Biochemist: Which surface does this nanobody cover on its target, an ester cyclase from Myxococcota?

The target sequence is: MASMTKTDVIRRYYDELFNAGRTELVHELLAEDYVNHSTGSPDQPRDREGVAQVVRALRVAFPDLRYTIDDLVASDDAVVARTTMTGTHRGDFFGIAATGRAIRVSQITIERFRGERIVAHWRLTDELALMRQLGVIA

The starting nanobody, numbered sequentially rather than by an antibody scheme, is: QVQLVESGGGLVQPGRSLRLSCAASGYSVRDFAHAWYRQAPGKQRELVASILVDDGTTYADSVKGRFTISRDNGKNTVYLQMNSLKPEDTAVYYCNVVKTGYWGQGTQVTVSS

Here is the predicted structure of the unmutated complex.
Amino acid sequence: MASMTKTDVIRRYYDELFNAGRTELVHELLAEDYVNHSTGSPDQPRDREGVAQVVRALRVAFPDLRYTIDDLVASDDAVVARTTMTGTHRGDFFGIAATGRAIRVSQITIERFRGERIVAHWRLTDELALMRQLGVIA
Amino acid sequence: QVQLVESGGGLVQPGRSLRLSCAASGYSVRDFAHAWYRQAPGKQRELVASILVDDGTTYADSVKGRFTISRDNGKNTVYLQMNSLKPEDTAVYYCNVVKTGYWGQGTQVTVSS
């Protein structure tokens, strides 16, 4: 059974790191040997500095970016989060010029812990819904 | 096979109009967003206009009010109507299926007195 400390780390991961853009927190919340197994491209760094880069890019694209935690399922060394990502597309999003469209998409993540720090990350985002909501595909 | 063929470019005097066409084959233009880009000599390629699947449009500030992107789903073609042309509009214009590697070969537009 995961402690309330692991669940607290995940709440800070979304509320402070992503929603508030506090990218310095990658050093506090993520292990030094952290690996992102779900990078969006082979050129994206897989380490915790890569997470900081993604947060900055996402907030350019969606200045009002918000992840809402809909469910947390915890074990001894992992937390699964089901979240809803919302925002308004106001800047470049990986080569897609601002569309002005609002998004609301589902996401599931698995965060593996070593102690109180995240050491590994897997993620699935409903990217088809995202592209449809932006008006890029039908 | 996906193909985009631009046409309608040419040499025109300032203040005149041109209509560029992007004829698509191998897919339906109704199902994807499209964009026009341009590249002047020595400059980076820049977005000019885009059209979303529901016909929502976006324009660069430099062309807003003068250029209109549109499409005809029956003819499977995307258009760029360019009015009140200026010398700074001189560039090669490219049609693109948004978020894809599908580009046309480009059509030259030259605006000079």

Structural biologist: It covers the target's C-terminal tail, Gly135 to Ala138, and a neighboring stretch around Ile96 to Arg101. Every structure and outcome here is a computed prediction, not a laboratory measurement.

Biochemist: Suppose I claim that Thr58Asp, in the binder's CDR2, improves on the starting design. Do you agree?

Structural biologist: No, predicted binding is far worse. Thr58 only grazes the target's Ala98, and with aspartate the nanobody has no reliable placement. So slight a contact does not explain the loss.

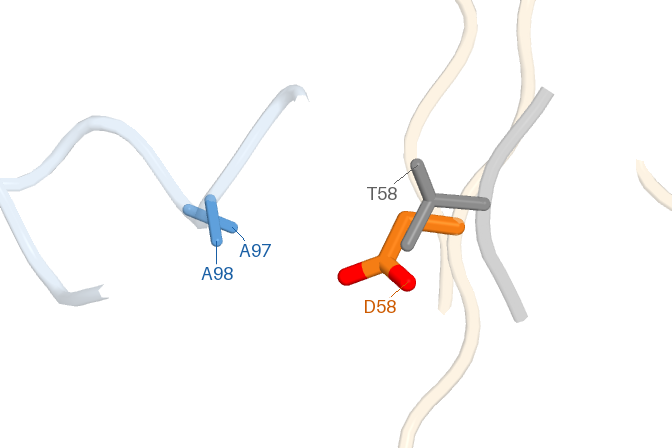
Thr58Asp near the target's Ala97 and Ala98, with the old side chain gray, the new one orange and target residues blue. Dashes in these pictures mark polar contacts in a single prediction; a bond that most other predictions lack is treated as absent in the text.

Biochemist: If Val53Ile in CDR2 were the only difference, would binding stay the same?

Structural biologist: No, it is predicted to fall sharply. Val53 makes a backbone hydrogen bond with the target's Gly135 and rests against Gly135 and Ile137. Isoleucine leaves the pose uncertain, perhaps because there is no room for an extra carbon.

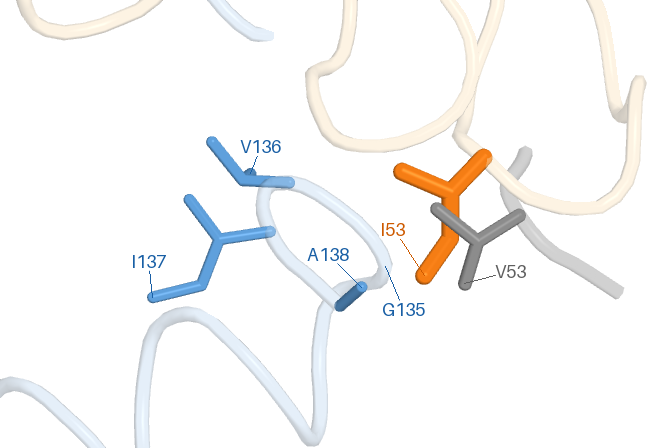
Val53Ile beside the target's Gly135 to Ala138.

Biochemist: Should Asp31Pro in CDR1, together with Leu52Ile in CDR2, be avoided?

Structural biologist: Yes, predicted binding drops steeply. Asp31 pairs its backbone with the target's Ala138, while Leu52 lies against Thr99 and Gly135. The variant has no convincing pose. Proline restricts the backbone and isoleucine moves a branch, but either could be responsible.

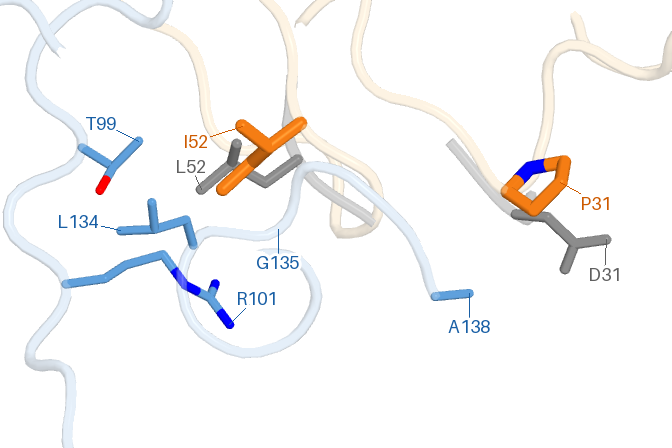
Leu52Ile and Asp31Pro with the target's Thr99, Arg101, Leu134, Gly135 and Ala138.

Biochemist: Does Asp31Val alone make the binder stick better?

Structural biologist: No, the prediction is much worse, with no dependable pose. Valine could in principle keep the backbone bond to the target's Ala138, so the contacts leave this unexplained. Aspartate may help shape the loop.

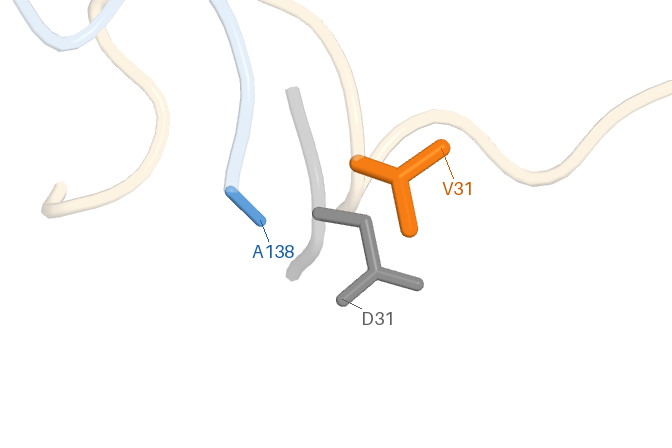
Asp31Val near the target's Ala138.

Biochemist: I propose that Leu52Val beats the running best. Agree or disagree?

Structural biologist: Disagree; its computed binding is far worse, and the docking becomes uncertain. Valine is hydrophobic too, but shorter, so it may fail to fill leucine's space against the target's Thr99 and Gly135.

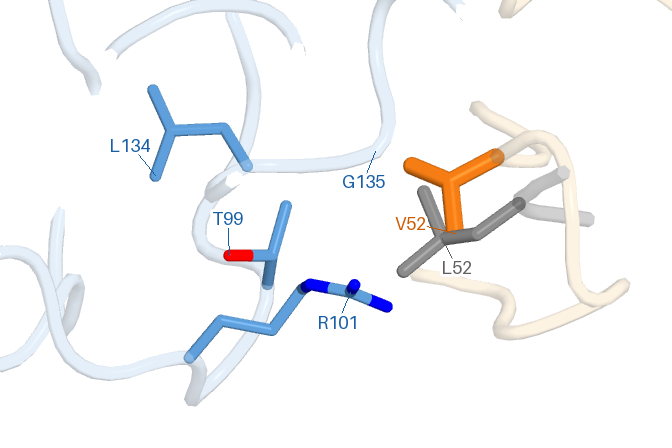
Leu52Val with the target's Thr99, Arg101, Leu134 and Gly135.

Biochemist: Would binding be unchanged with Leu52Gln and Thr58Lys together?

Structural biologist: No, a large decrease is expected, and no clear pose emerges. Glutamine puts a polar amide where leucine meets the target's Thr99 and Gly135, and lysine adds charge near Ala98. Their effects cannot be separated.

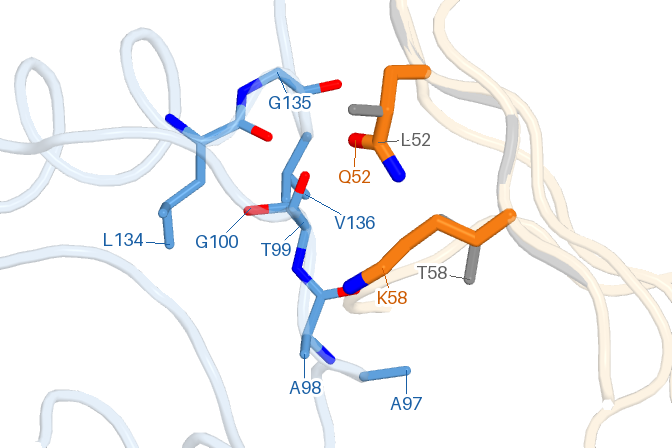
Leu52Gln and Thr58Lys laid onto the earlier design's pose, near the target's Ala97 to Gly100 and Leu134 to Val136.

Biochemist: Is Leu52Met one to avoid?

Structural biologist: Yes, predicted binding drops. Methionine still meets the target's Thr99 and Gly135, and the binder's Asp31 and Lys99 gain packing against Ala138 and Val136, respectively. The contacts do not account for the decline, though leucine's shape may fit more snugly.

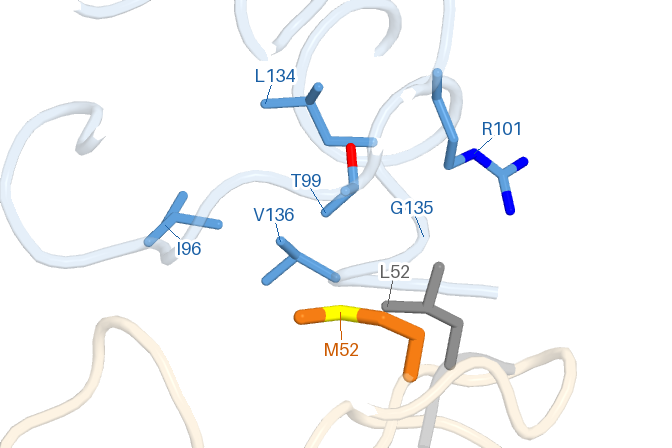
Leu52Met amid the target's Thr99, Arg101, Gly135 and Val136.

Biochemist: Do Phe32Tyr in CDR1 and Lys99Tyr in CDR3 together strengthen binding?

Structural biologist: Yes, predicted binding improves, making this the running best. Tyr32 keeps phenylalanine's contact with the target's Ile137. Lys99 touches Ile96 and hydrogen-bonds to the target's Phe94 backbone; Tyr99 gives up that bond but packs against Ile96, Met131 and Val136. A ring plausibly suits that hydrophobic patch, although neither replacement can claim the gain alone.

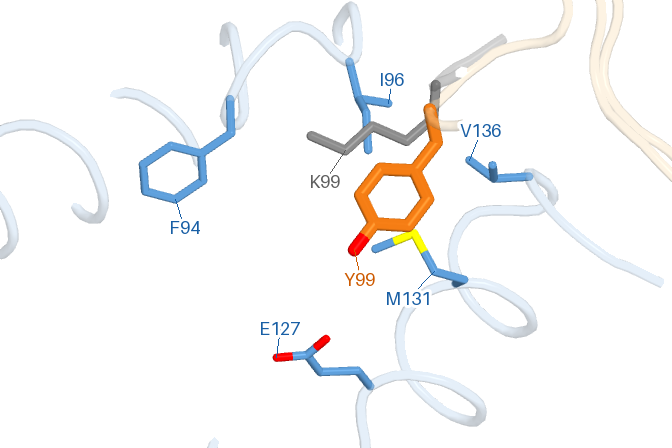
Lys99Tyr with the target's Phe94, Ile96, Glu127, Met131 and Val136.

Biochemist: My claim is that adding Arg30Lys in CDR1 gives a better binder. Do you agree?

Structural biologist: No, the two are predicted to be about equal. Both side chains are positive and only brush the target's Ala138. The running best keeps arginine.

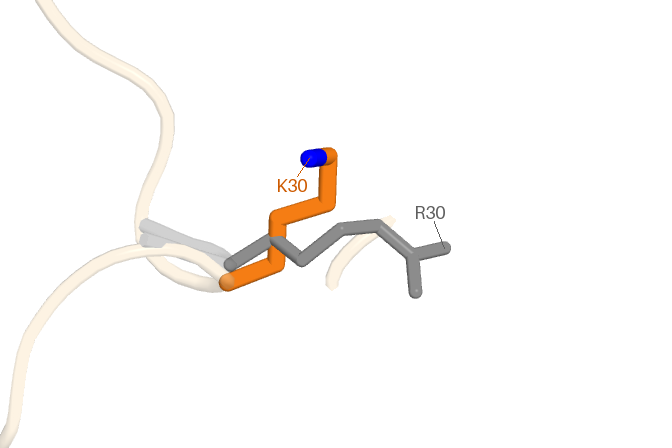
Arg30Lys, with no target residue close enough to be drawn.

Biochemist: With Tyr32Glu as the only change, would binding hold steady?

Structural biologist: No, it is expected to fall a long way, with no trustworthy pose. The ring at 32 leans on the target's Ile137, and a charged carboxylate is probably a poor partner for that hydrocarbon side chain.

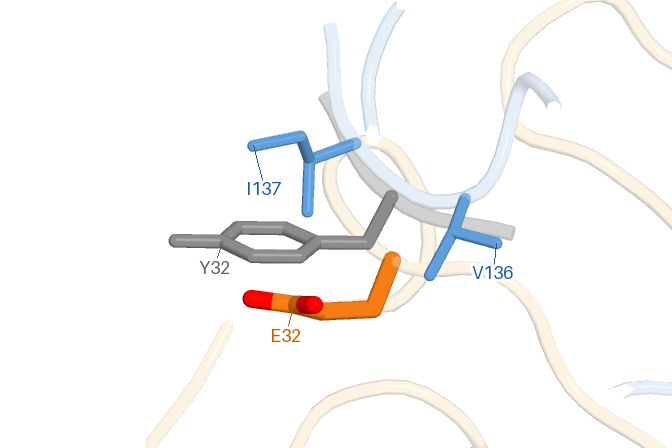
Tyr32Glu beside the target's Val136 and Ile137.

Biochemist: Should I steer clear of Asp54Arg in CDR2?

Structural biologist: Yes, modelled binding is far worse. Asp54 forms a salt bridge with the target's Arg101. Reversing the charge presumably turns attraction into repulsion, and the complex no longer settles into a clear arrangement.

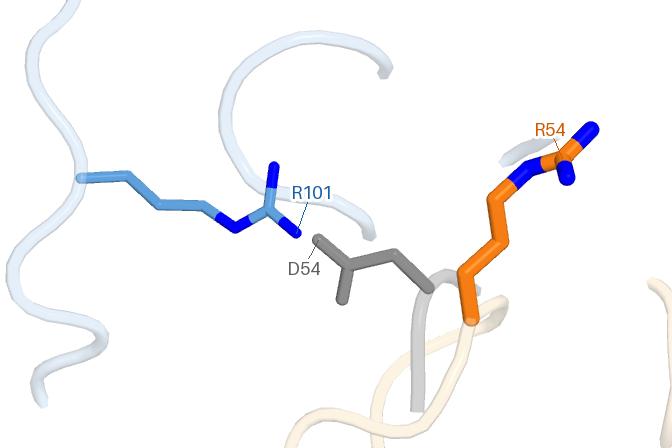
Asp54Arg near the target's Arg101.

Biochemist: Does Thr100Met in CDR3 help the binder stick?

Structural biologist: Yes, predicted binding improves, and it joins both tyrosines in the running best. Neither threonine nor methionine touches the target consistently, so the contacts offer no explanation. An effect on the loop's conformation is possible.

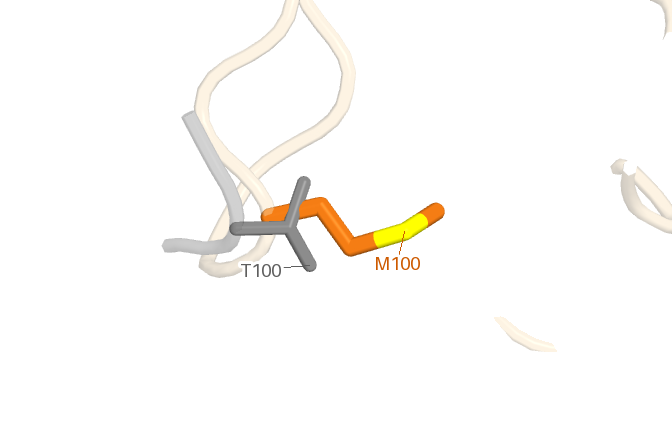
Thr100Met, with no target residue near enough to be drawn.

Biochemist: Say I claim that Asp54Pro outdoes the running best. Agree or disagree?

Structural biologist: Disagree; it is predicted to bind worse. The salt bridge to the target's Arg101 disappears, and the binder's Val53 loses its packing on Gly135. The binder's Asp55 gains a backbone hydrogen bond to Arg101, apparently without compensating. Both replacements at 54 suggest that the acid matters.

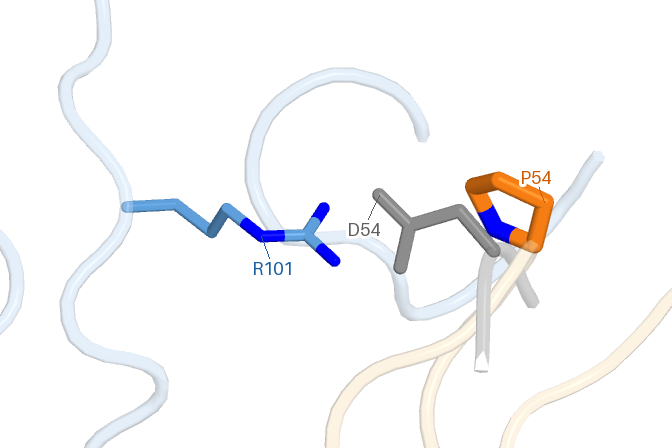
Asp54Pro near the target's Arg101.

Biochemist: If Tyr32Met and Leu52Glu were the only differences, would binding remain the same?

Structural biologist: No, the prediction falls heavily and the pose is unresolved. The ring against the target's Ile137 is gone, as is the leucine that now touches Thr99, Arg101 and Gly135. Placing an acid near Arg101 does not rescue the pair, and I cannot divide the blame.

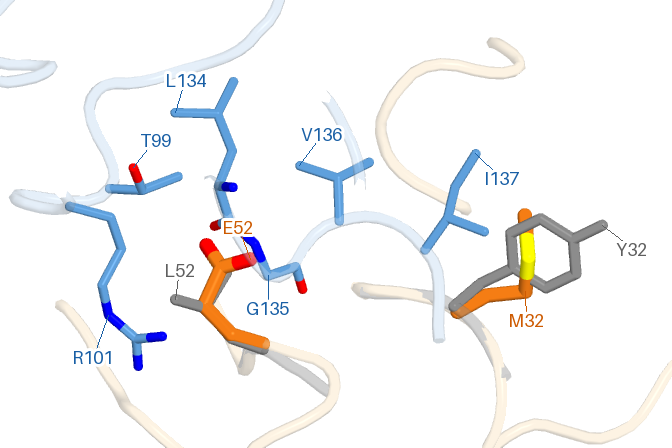
Leu52Glu and Tyr32Met laid onto the earlier design's pose, near the target's Thr99, Arg101 and Leu134 to Ile137.

Biochemist: Should Val98Trp in CDR3 be avoided?

Structural biologist: No, it boosts predicted binding and is carried into the running best. Val98 contacts the target's Ile96 and Val136; tryptophan keeps both and reaches Ala97. Its broad ring probably covers more of this nonpolar surface.

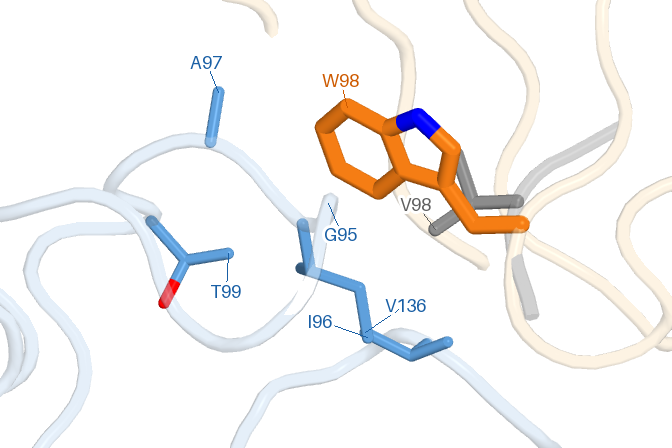
Val98Trp with the target's Gly95, Ile96, Ala97, Thr99 and Val136.

Biochemist: Does Leu52Thr tighten binding?

Structural biologist: No, computed binding is worse. Threonine gains a hydrogen bond to the target's Arg101 and still packs against Arg101 and Gly135, but loses Thr99. Leucine's fit seems worth more than the new bond.

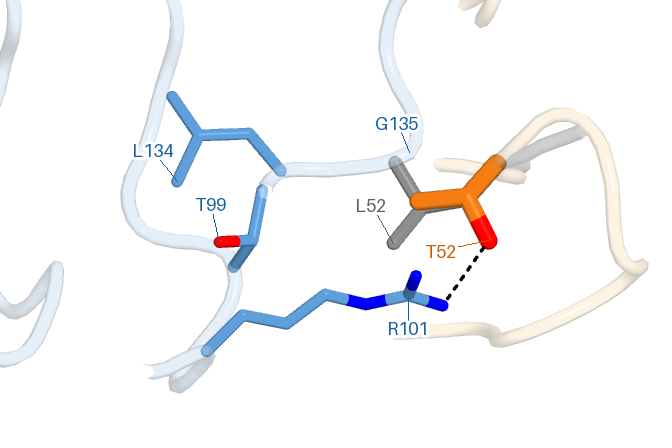
Leu52Thr with the target's Thr99, Arg101, Leu134 and Gly135.

Biochemist: I claim that Asp55Gly in CDR2 plus Gly101Asp in CDR3 beats the running best. Do you agree?

Structural biologist: No, predicted binding is about equal. Neither binder position has a persistent target contact before or after, which fits the result. Neither replacement is kept.

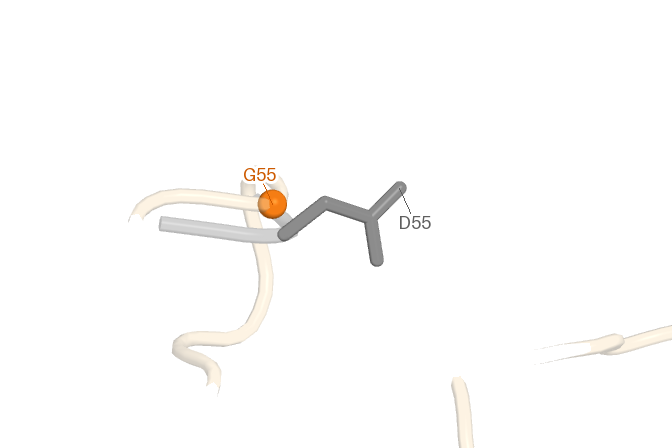
Asp55Gly, with no target residue close enough to be drawn.

Biochemist: Which design is best overall?

Structural biologist: The one carrying Phe32Tyr, Val98Trp, Lys99Tyr and Thr100Met. It is predicted to bind far better than the start, with a confidently modelled interface.

Its sequence is: QVQLVESGGGLVQPGRSLRLSCAASGYSVRDYAHAWYRQAPGKQRELVASILVDDGTTYADSVKGRFTISRDNGKNTVYLQMNSLKPEDTAVYYCNVWYMGYWGQGTQVTVSS

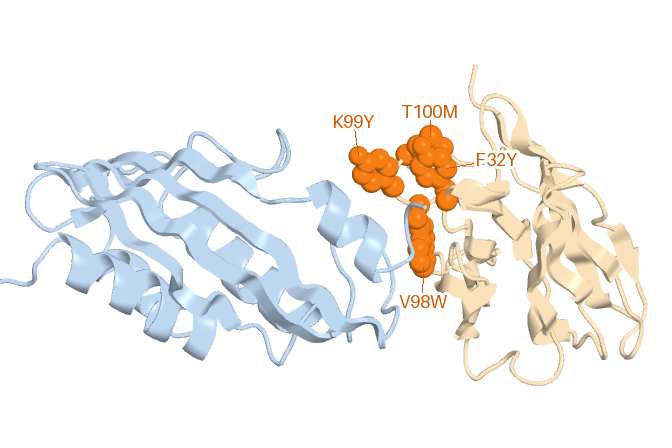
The whole final complex, with the target pale blue, the binder pale orange and side chains that differ from the start as orange spheres.

Biochemist: What does this target want from a binder?

Structural biologist: The predictions favor backbone pairing along its tail, with the binder's Asp31, Ala33 and Val53 bonded to Ala138, Val136 and Gly135, respectively. Around that, they favor aromatic side chains on hydrophobic surface: a ring at 32 against the target's Ile137, Trp98 over Ile96, Ala97 and Val136, and Tyr99, which in this design meets Met131 and Ile137. Met100 helps for reasons the contacts do not reveal.

In CDR2 they favor leucine at 52, valine at 53 and aspartate at 54 facing the target's Arg101. They disfavor even conservative replacements at 52 and 53, losing the acid at 54, valine at 31, and an acid at 32 or 58.